The target is a DUF2190 family protein from a Flavobacteriales bacterium.

Target sequence: MTANSGDNLRIHGLTAAADLSGKQYHAVALNTTGQVKVGAKTAANIGILQNDPVANEAASVVAAGMTKAYAGGDIPRGSWVTSNSTGQCVVSTTANASMIGRAVTVGASGKLFEVFVALTNY

Starting minibinder sequence: GIAVEIDKDGNVSVYFEYEPLLAQFPNLKISSYKPYKGIKLSPSQQRRLRAASRRAQEAIRNNDQKGLQAAIREIERILAEQ

This is the structural model for those sequences.
Amino acid sequence: MTANSGDNLRIHGLTAAADLSGKQYHAVALNTTGQVKVGAKTAANIGILQNDPVANEAASVVAAGMTKAYAGGDIPRGSWVTSNSTGQCVVSTTANASMIGRAVTVGASGKLFEVFVALTNY
Amino acid sequence: GIAVEIDKDGNVSVYFEYEPLLAQFPNLKISSYKPYKGIKLSPSQQRRLRAASRRAQEAIRNNDQKGLQAAIREIERILAEQ
Repeated sequence: MTANSGDNLRIHGLTAAADLSGKQYHAVALNTTGQVKVGAKTAANIGILQNDPVANEAASVVAAGMTKAYAGGDIPRGSWVTSNSTGQCVVSTTANASMIGRAVTVGASGKLFEVFVALTNY
Repeated sequence: GIAVEIDKDGNVSVYFEYEPLLAQFPNLKISSYKPYKGIKLSPSQQRRLRAASRRAQEAIRNNDQKGLQAAIREIERILAEQ
């Protein structure tokens, strides 16, 4: 069951810049034409992808609030997270880096965990 | 377009992105403006939904209102089969 409407804010009207069928629950950013691409290491992400679109299909993105996300390493509960090179969430120790949000559950590499998305620079 | 979310347990949500859809297709008919959330579908229903969704996206790309309307009706039918 996805979170109800009070748990997160989905952005509508975005489309995928490329085939994102392997990137459900990964961090995503916008490209220069306003389409959705996988977030790179510490990218200025707009949120976590909720579906698996191919190029030019609708992309559903949670930009605030609760969502499942893929972890790219061990993540203690409550940690600030950013994106790694493949769009997975990892603990950030870099001051002033772009952050996706805070871990709500413990993350383990390659596994889903829960993040509270709160896009900010820390 | 039409955002389709399927998790690994077969829970499905479908969001009709009404503003861009109606901007391109002012006469499009959709049975409900509320999203379909958390509908459990079988693997067979999931395959049919993905196929209908791809036909809908192709119709959007081709500015094909009749094709889009048919795809939406099939999507709505699949979601109603629980």

All structures and effects described here are predictions of a structural model, plausible but not verified by measurement.

In round 1, G1R/V4L makes the modelled interaction much weaker. The binder's G1 and V4 only graze the target, at A58 and at N51 and D52 respectively, yet the variant has no reliable docked position. Larger side chains may crowd this edge of the interface. The starting design remains the reference.

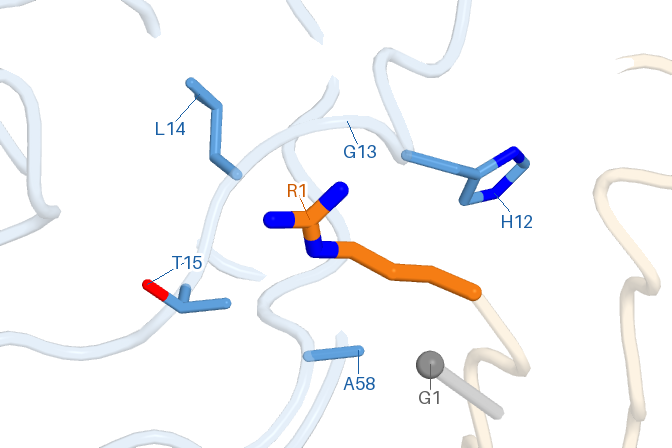
G1R beside target H12, G13, L14 and A58, with the old side chain in gray, the new one in orange and target residues in blue. Throughout, dashed lines are the polar contacts of just the one model drawn; only those that persist from model to model count as bonds in the text.

Round 2 tests L22Q/R61Q, which ranks better and becomes the reference. Binder position 22, in the first helix, makes no lasting target contact before or after. In the second helix, Q61 brushes target N56, whereas R61 had no consistent partner. So small a change in contacts does not explain the gain.

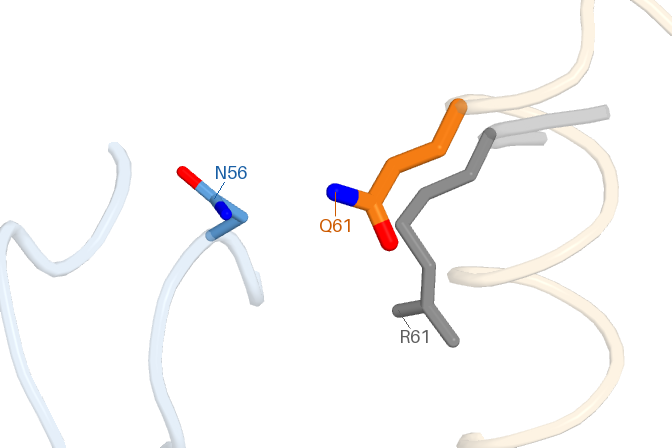
R61Q with target N56.

R54M/Q61E, in round 3, is predicted to destabilize the complex severely and is discarded. The binder's R54 lies against target V54 and forms a salt bridge with target E57. Methionine cannot keep that bridge, and E61 adds negative charge to the same helix, either of which could explain why no convincing binding mode is found.

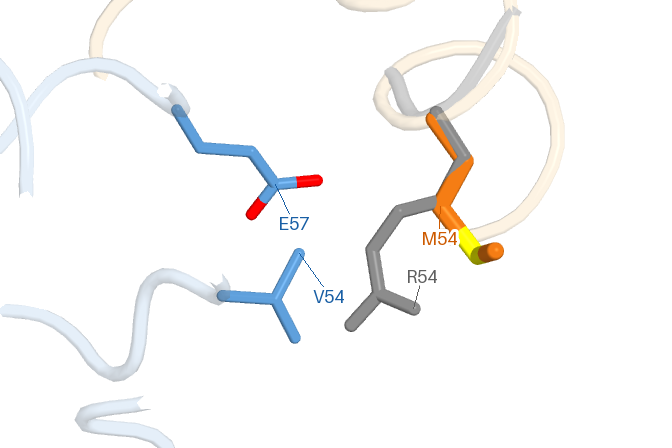
R54M, overlaid on the earlier design's pose, with target V54 and E57.

With S13Y/Q57N in round 4, the modelled interaction gets stronger, and both substitutions are carried forward. On the binder's second strand, Y13 rests against target R10 and H12, where serine made no persistent contact; an aromatic ring suits their flat side-chain groups. The binder's shorter N57 still packs against target E57 and adds a hydrogen bond to it. Elsewhere, binder E5 trades target S60 for a hydrogen bond to Y25, and binder V4 loses a backbone hydrogen bond to target N51. Either substitution could account for the gain.

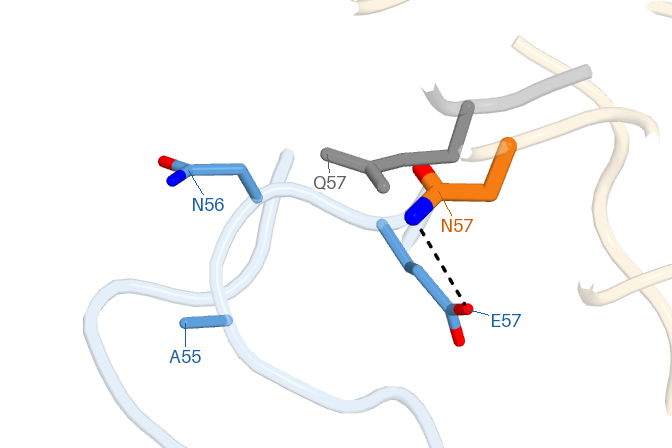
Q57N with target A55, N56 and E57.

Round 5 introduces I6T/E17N, predicted to be highly damaging. In the reference, binder I6 hydrogen-bonds through its backbone to target Q24, while the loop residue E17 lies against target H12 and bonds to the backbone of G13. The variant cannot be placed reliably. Threonine retains the backbone groups, but the shorter, neutral N17 may fail to reach its partners.

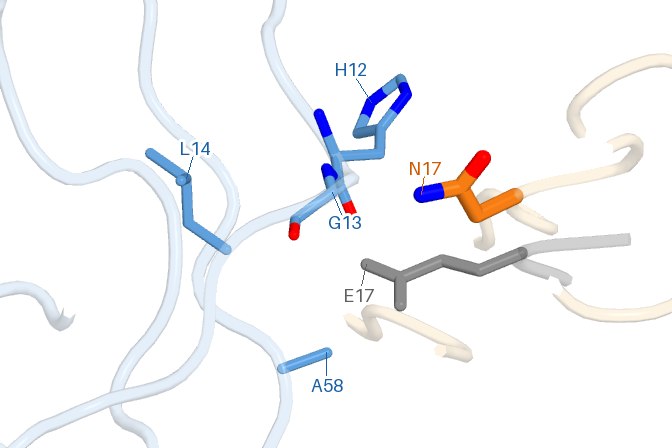
E17N with target H12, G13 and L14.

In round 6, E5K/R50F ranks far worse, and the reference stands. E5, on the binder's first strand, forms a salt bridge with target R10, hydrogen-bonds to Y25 and packs against Y25, Q50 and N51. Binder R50 by now only skims target D52. Lysine would set a positive charge beside target R10, making it the likelier reason that no dependable pose emerges.

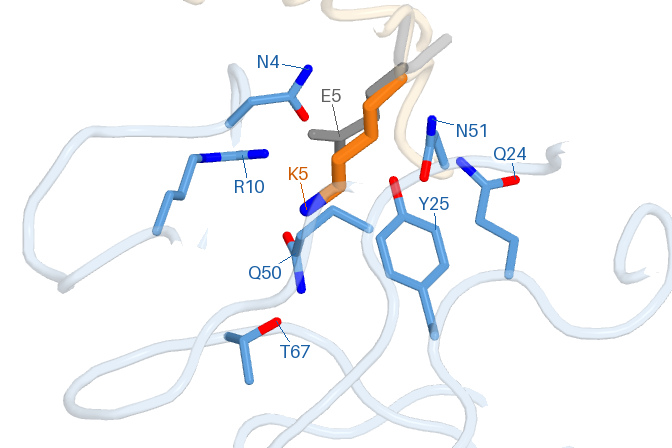
E5K, overlaid on the earlier design's pose, with target R10, Y25, Q50 and N51.

The modelled interaction becomes much weaker with Y13E/G38P in round 7. Binder E13 forms a salt bridge with target R10 but gives up the ring's packing on R10 and H12, and loop residue P38 merely grazes target S5. Binder N57 loses its hydrogen bond to target E57, although binder R54 gains packing on target V54 and E57. The new charge pair apparently cannot offset the losses, and the variant is dropped.

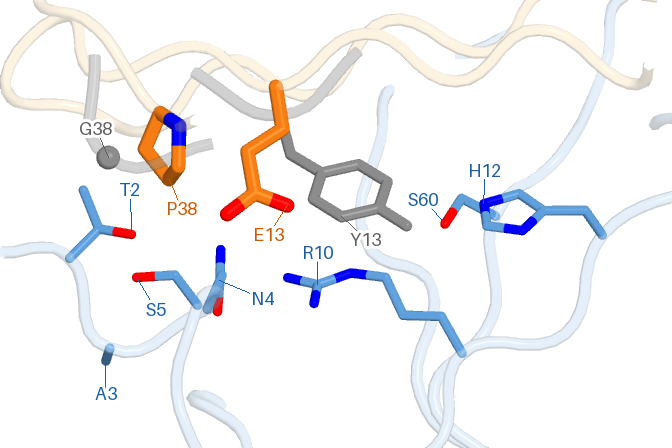
Y13E/G38P with target S5, R10 and H12.

Round 8 brings K8N/Q61R, which is predicted to stabilize the complex and becomes the reference. Binder loop position 8 exchanges a glancing contact with target Y70 for one with L112. The restored R61 now forms a salt bridge with target E57, while binder E5 stops packing on target N51. The bridge is a plausible source of the gain, but arginine formed none in the starting design, so its value probably depends on its surroundings.

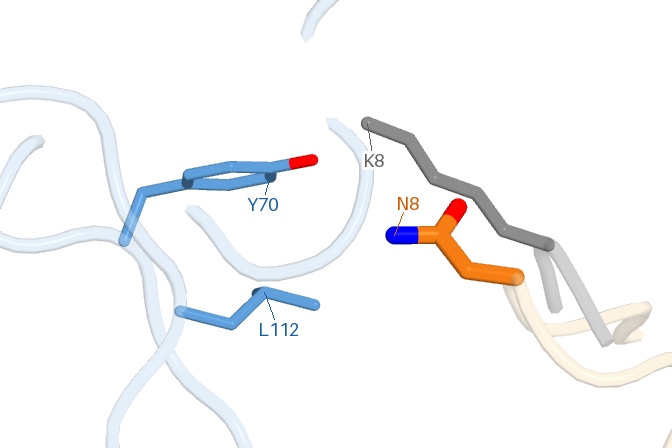
K8N with target Y70 and L112.

Y13E/K37E ranks far worse in round 9 and is not kept. Binder E13 again pairs with target R10, and both new glutamates pack against target S5. E37 also hydrogen-bonds to S5, whereas K37 only brushed target G6. However, the tyrosine's packing disappears, as does that of binder E5 on target Y25 and binder E17 on target H12. The added polar contacts seem a poor exchange for this close fit.

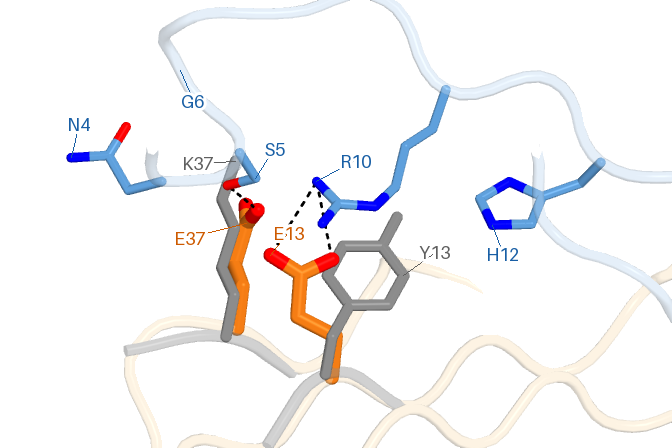
Y13E/K37E with target S5, G6, R10 and H12.

In round 10, V12K/K37S is predicted to be severely damaging. Binder V12 makes a backbone hydrogen bond to target N4, while K37 has only its faint contact with target G6. No credible complex is obtained for the variant, perhaps because a long, charged lysine supports the second strand less well than valine.

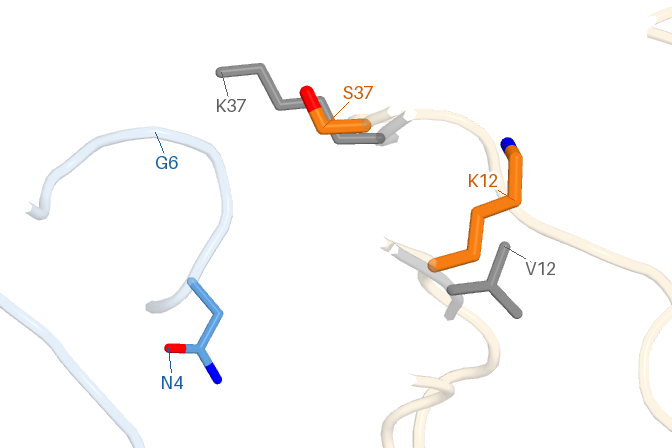
V12K/K37S with target N4 and G6.

Round 11 tests V12I/N57H, and the modelled interaction gets weaker, leaving the reference unchanged. Binder I12 lacks the backbone bond to target N4. H57 still packs on target E57 but hydrogen-bonds to the backbone of A58 instead. Binder R61 loses its salt bridge, and binder E5 leaves target Y25 to pack on R10 and N51. Although binder V4 regains its bond to target N51, the larger side chains appear to shift the interface unfavorably.

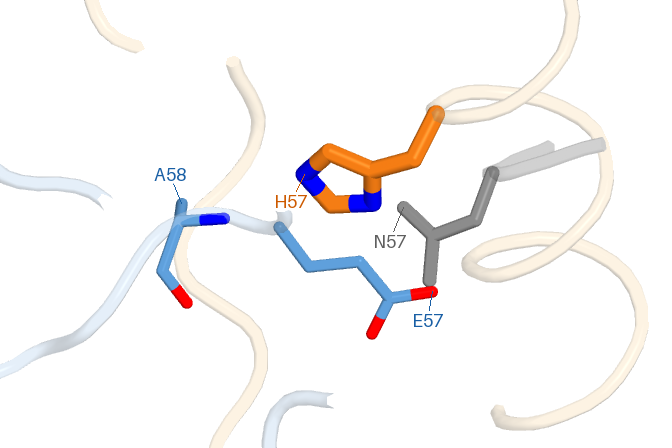
N57H with target E57 and A58.

E17P/N57Q, in round 12, is predicted to destabilize the complex greatly. The variant has no trustworthy pose. Proline constrains the binder's loop and removes the carboxylate that faced target H12 and G13. Binder Q57 was compatible with docking in the starting design, so suspicion falls mainly on the proline.

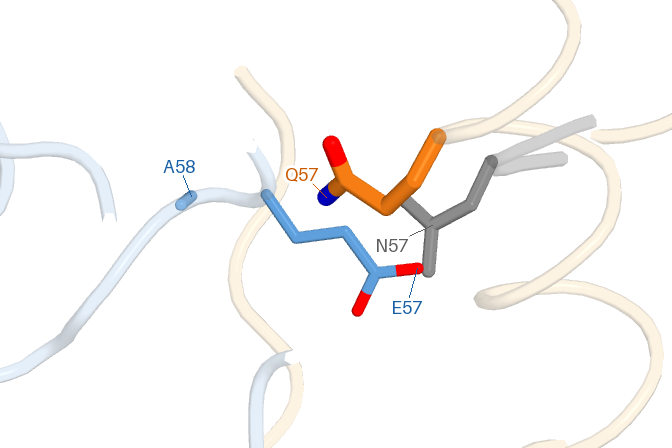
N57Q with target E57 and A58.

In round 13, V4R/E5P ranks far below the reference. Docking becomes uncertain once the binder's first strand loses the glutamate that engaged target R10, Y25 and Q50. Proline may also distort that strand, and arginine adds bulk where valine lightly touched target N51 and D52.

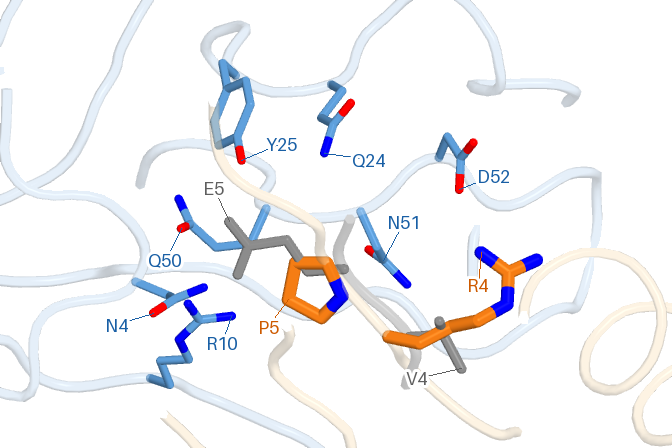
V4R/E5P, overlaid on the earlier design's pose, with target R10, Y25, N51 and D52.

Round 14 combines E5P/E17G, again predicted to be highly damaging. Both binder glutamates are removed, one facing target R10 and Y25, the other target H12 and G13. Neither proline nor glycine offers an equivalent polar side chain, which probably explains the lack of a well-defined complex.

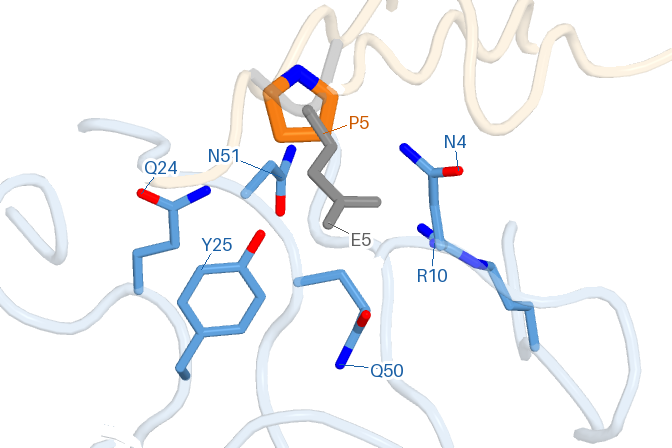
E5P, overlaid on the earlier design's pose, with target R10, Y25 and Q50.

With Y13E/N57Q in round 15, the modelled interaction is much weaker. Binder E13 once more replaces ring packing with a salt bridge to target R10, and Q57 packs on target E57 without the hydrogen bond. Binder E5 moves from target Y25 to S60, while binder Y15 gains a hydrogen bond to target R10. Y13E has fared badly with each different partner, suggesting that this site prefers an aromatic surface to another negative charge.

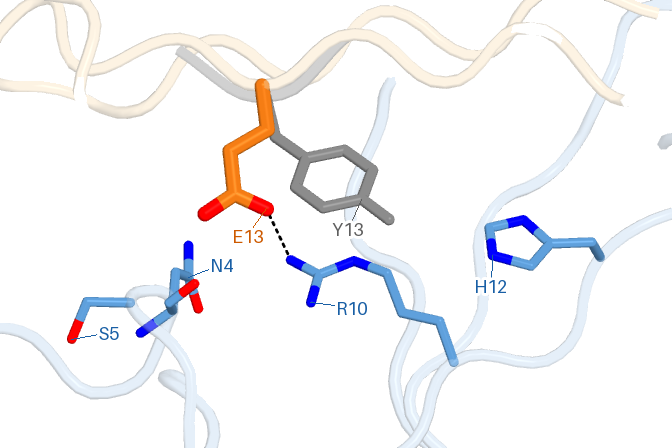
Y13E with target R10 and H12.

Round 16 tests E5D/E17L, which ranks far worse and is rejected. The model cannot position the variant with confidence. Aspartate keeps the charge at binder position 5 but may be too short to span target R10 and Y25, and leucine's side chain cannot hydrogen-bond to target G13. Their separate effects remain unresolved.

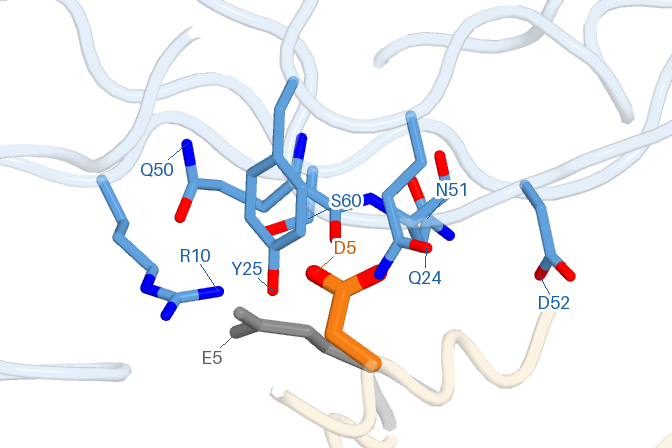
E5D, overlaid on the earlier design's pose, with target R10, Y25 and Q50.

The best design is the reference from round 8, which ranks far better than the start and has a confidently predicted interface. It carries K8N, S13Y, L22Q and Q57N, with R61 restored.

Final sequence: GIAVEIDNDGNVYVYFEYEPLQAQFPNLKISSYKPYKGIKLSPSQQRRLRAASRRANEAIRNNDQKGLQAAIREIERILAEQ

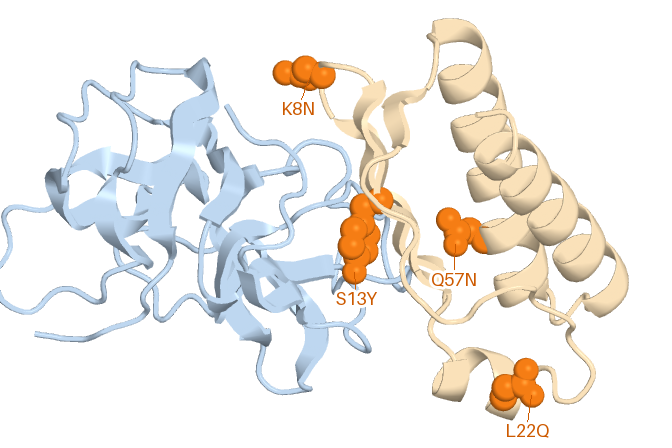
The final complex, with the target in pale blue, the binder in pale orange and side chains that differ from the start as orange spheres.

The predictions favor a binder that surrounds target R10 and H12 with acidic and aromatic side chains. That means glutamate at binder position 5 for target R10 and Y25, tyrosine at 13 for R10 and H12, and glutamate at 17 for H12 and G13. Binder Y15 adds packing on target H12, and binder D7 pairs with target K68, though neither was varied. On the strands, binder I6 and V12 supply backbone hydrogen bonds to target Q24 and N4. On the second helix, the favored arrangement meets target E57 with a short amide at binder position 57 and arginine at 61.

The predictions argue against replacing binder E5 or E17, putting glutamate at 13, enlarging positions 4 or 12, or stripping positive charge from positions 54 and 61 together. Because every substitution was tested in a pair, these preferences are inferences, best supported where the same pattern recurs with different partners.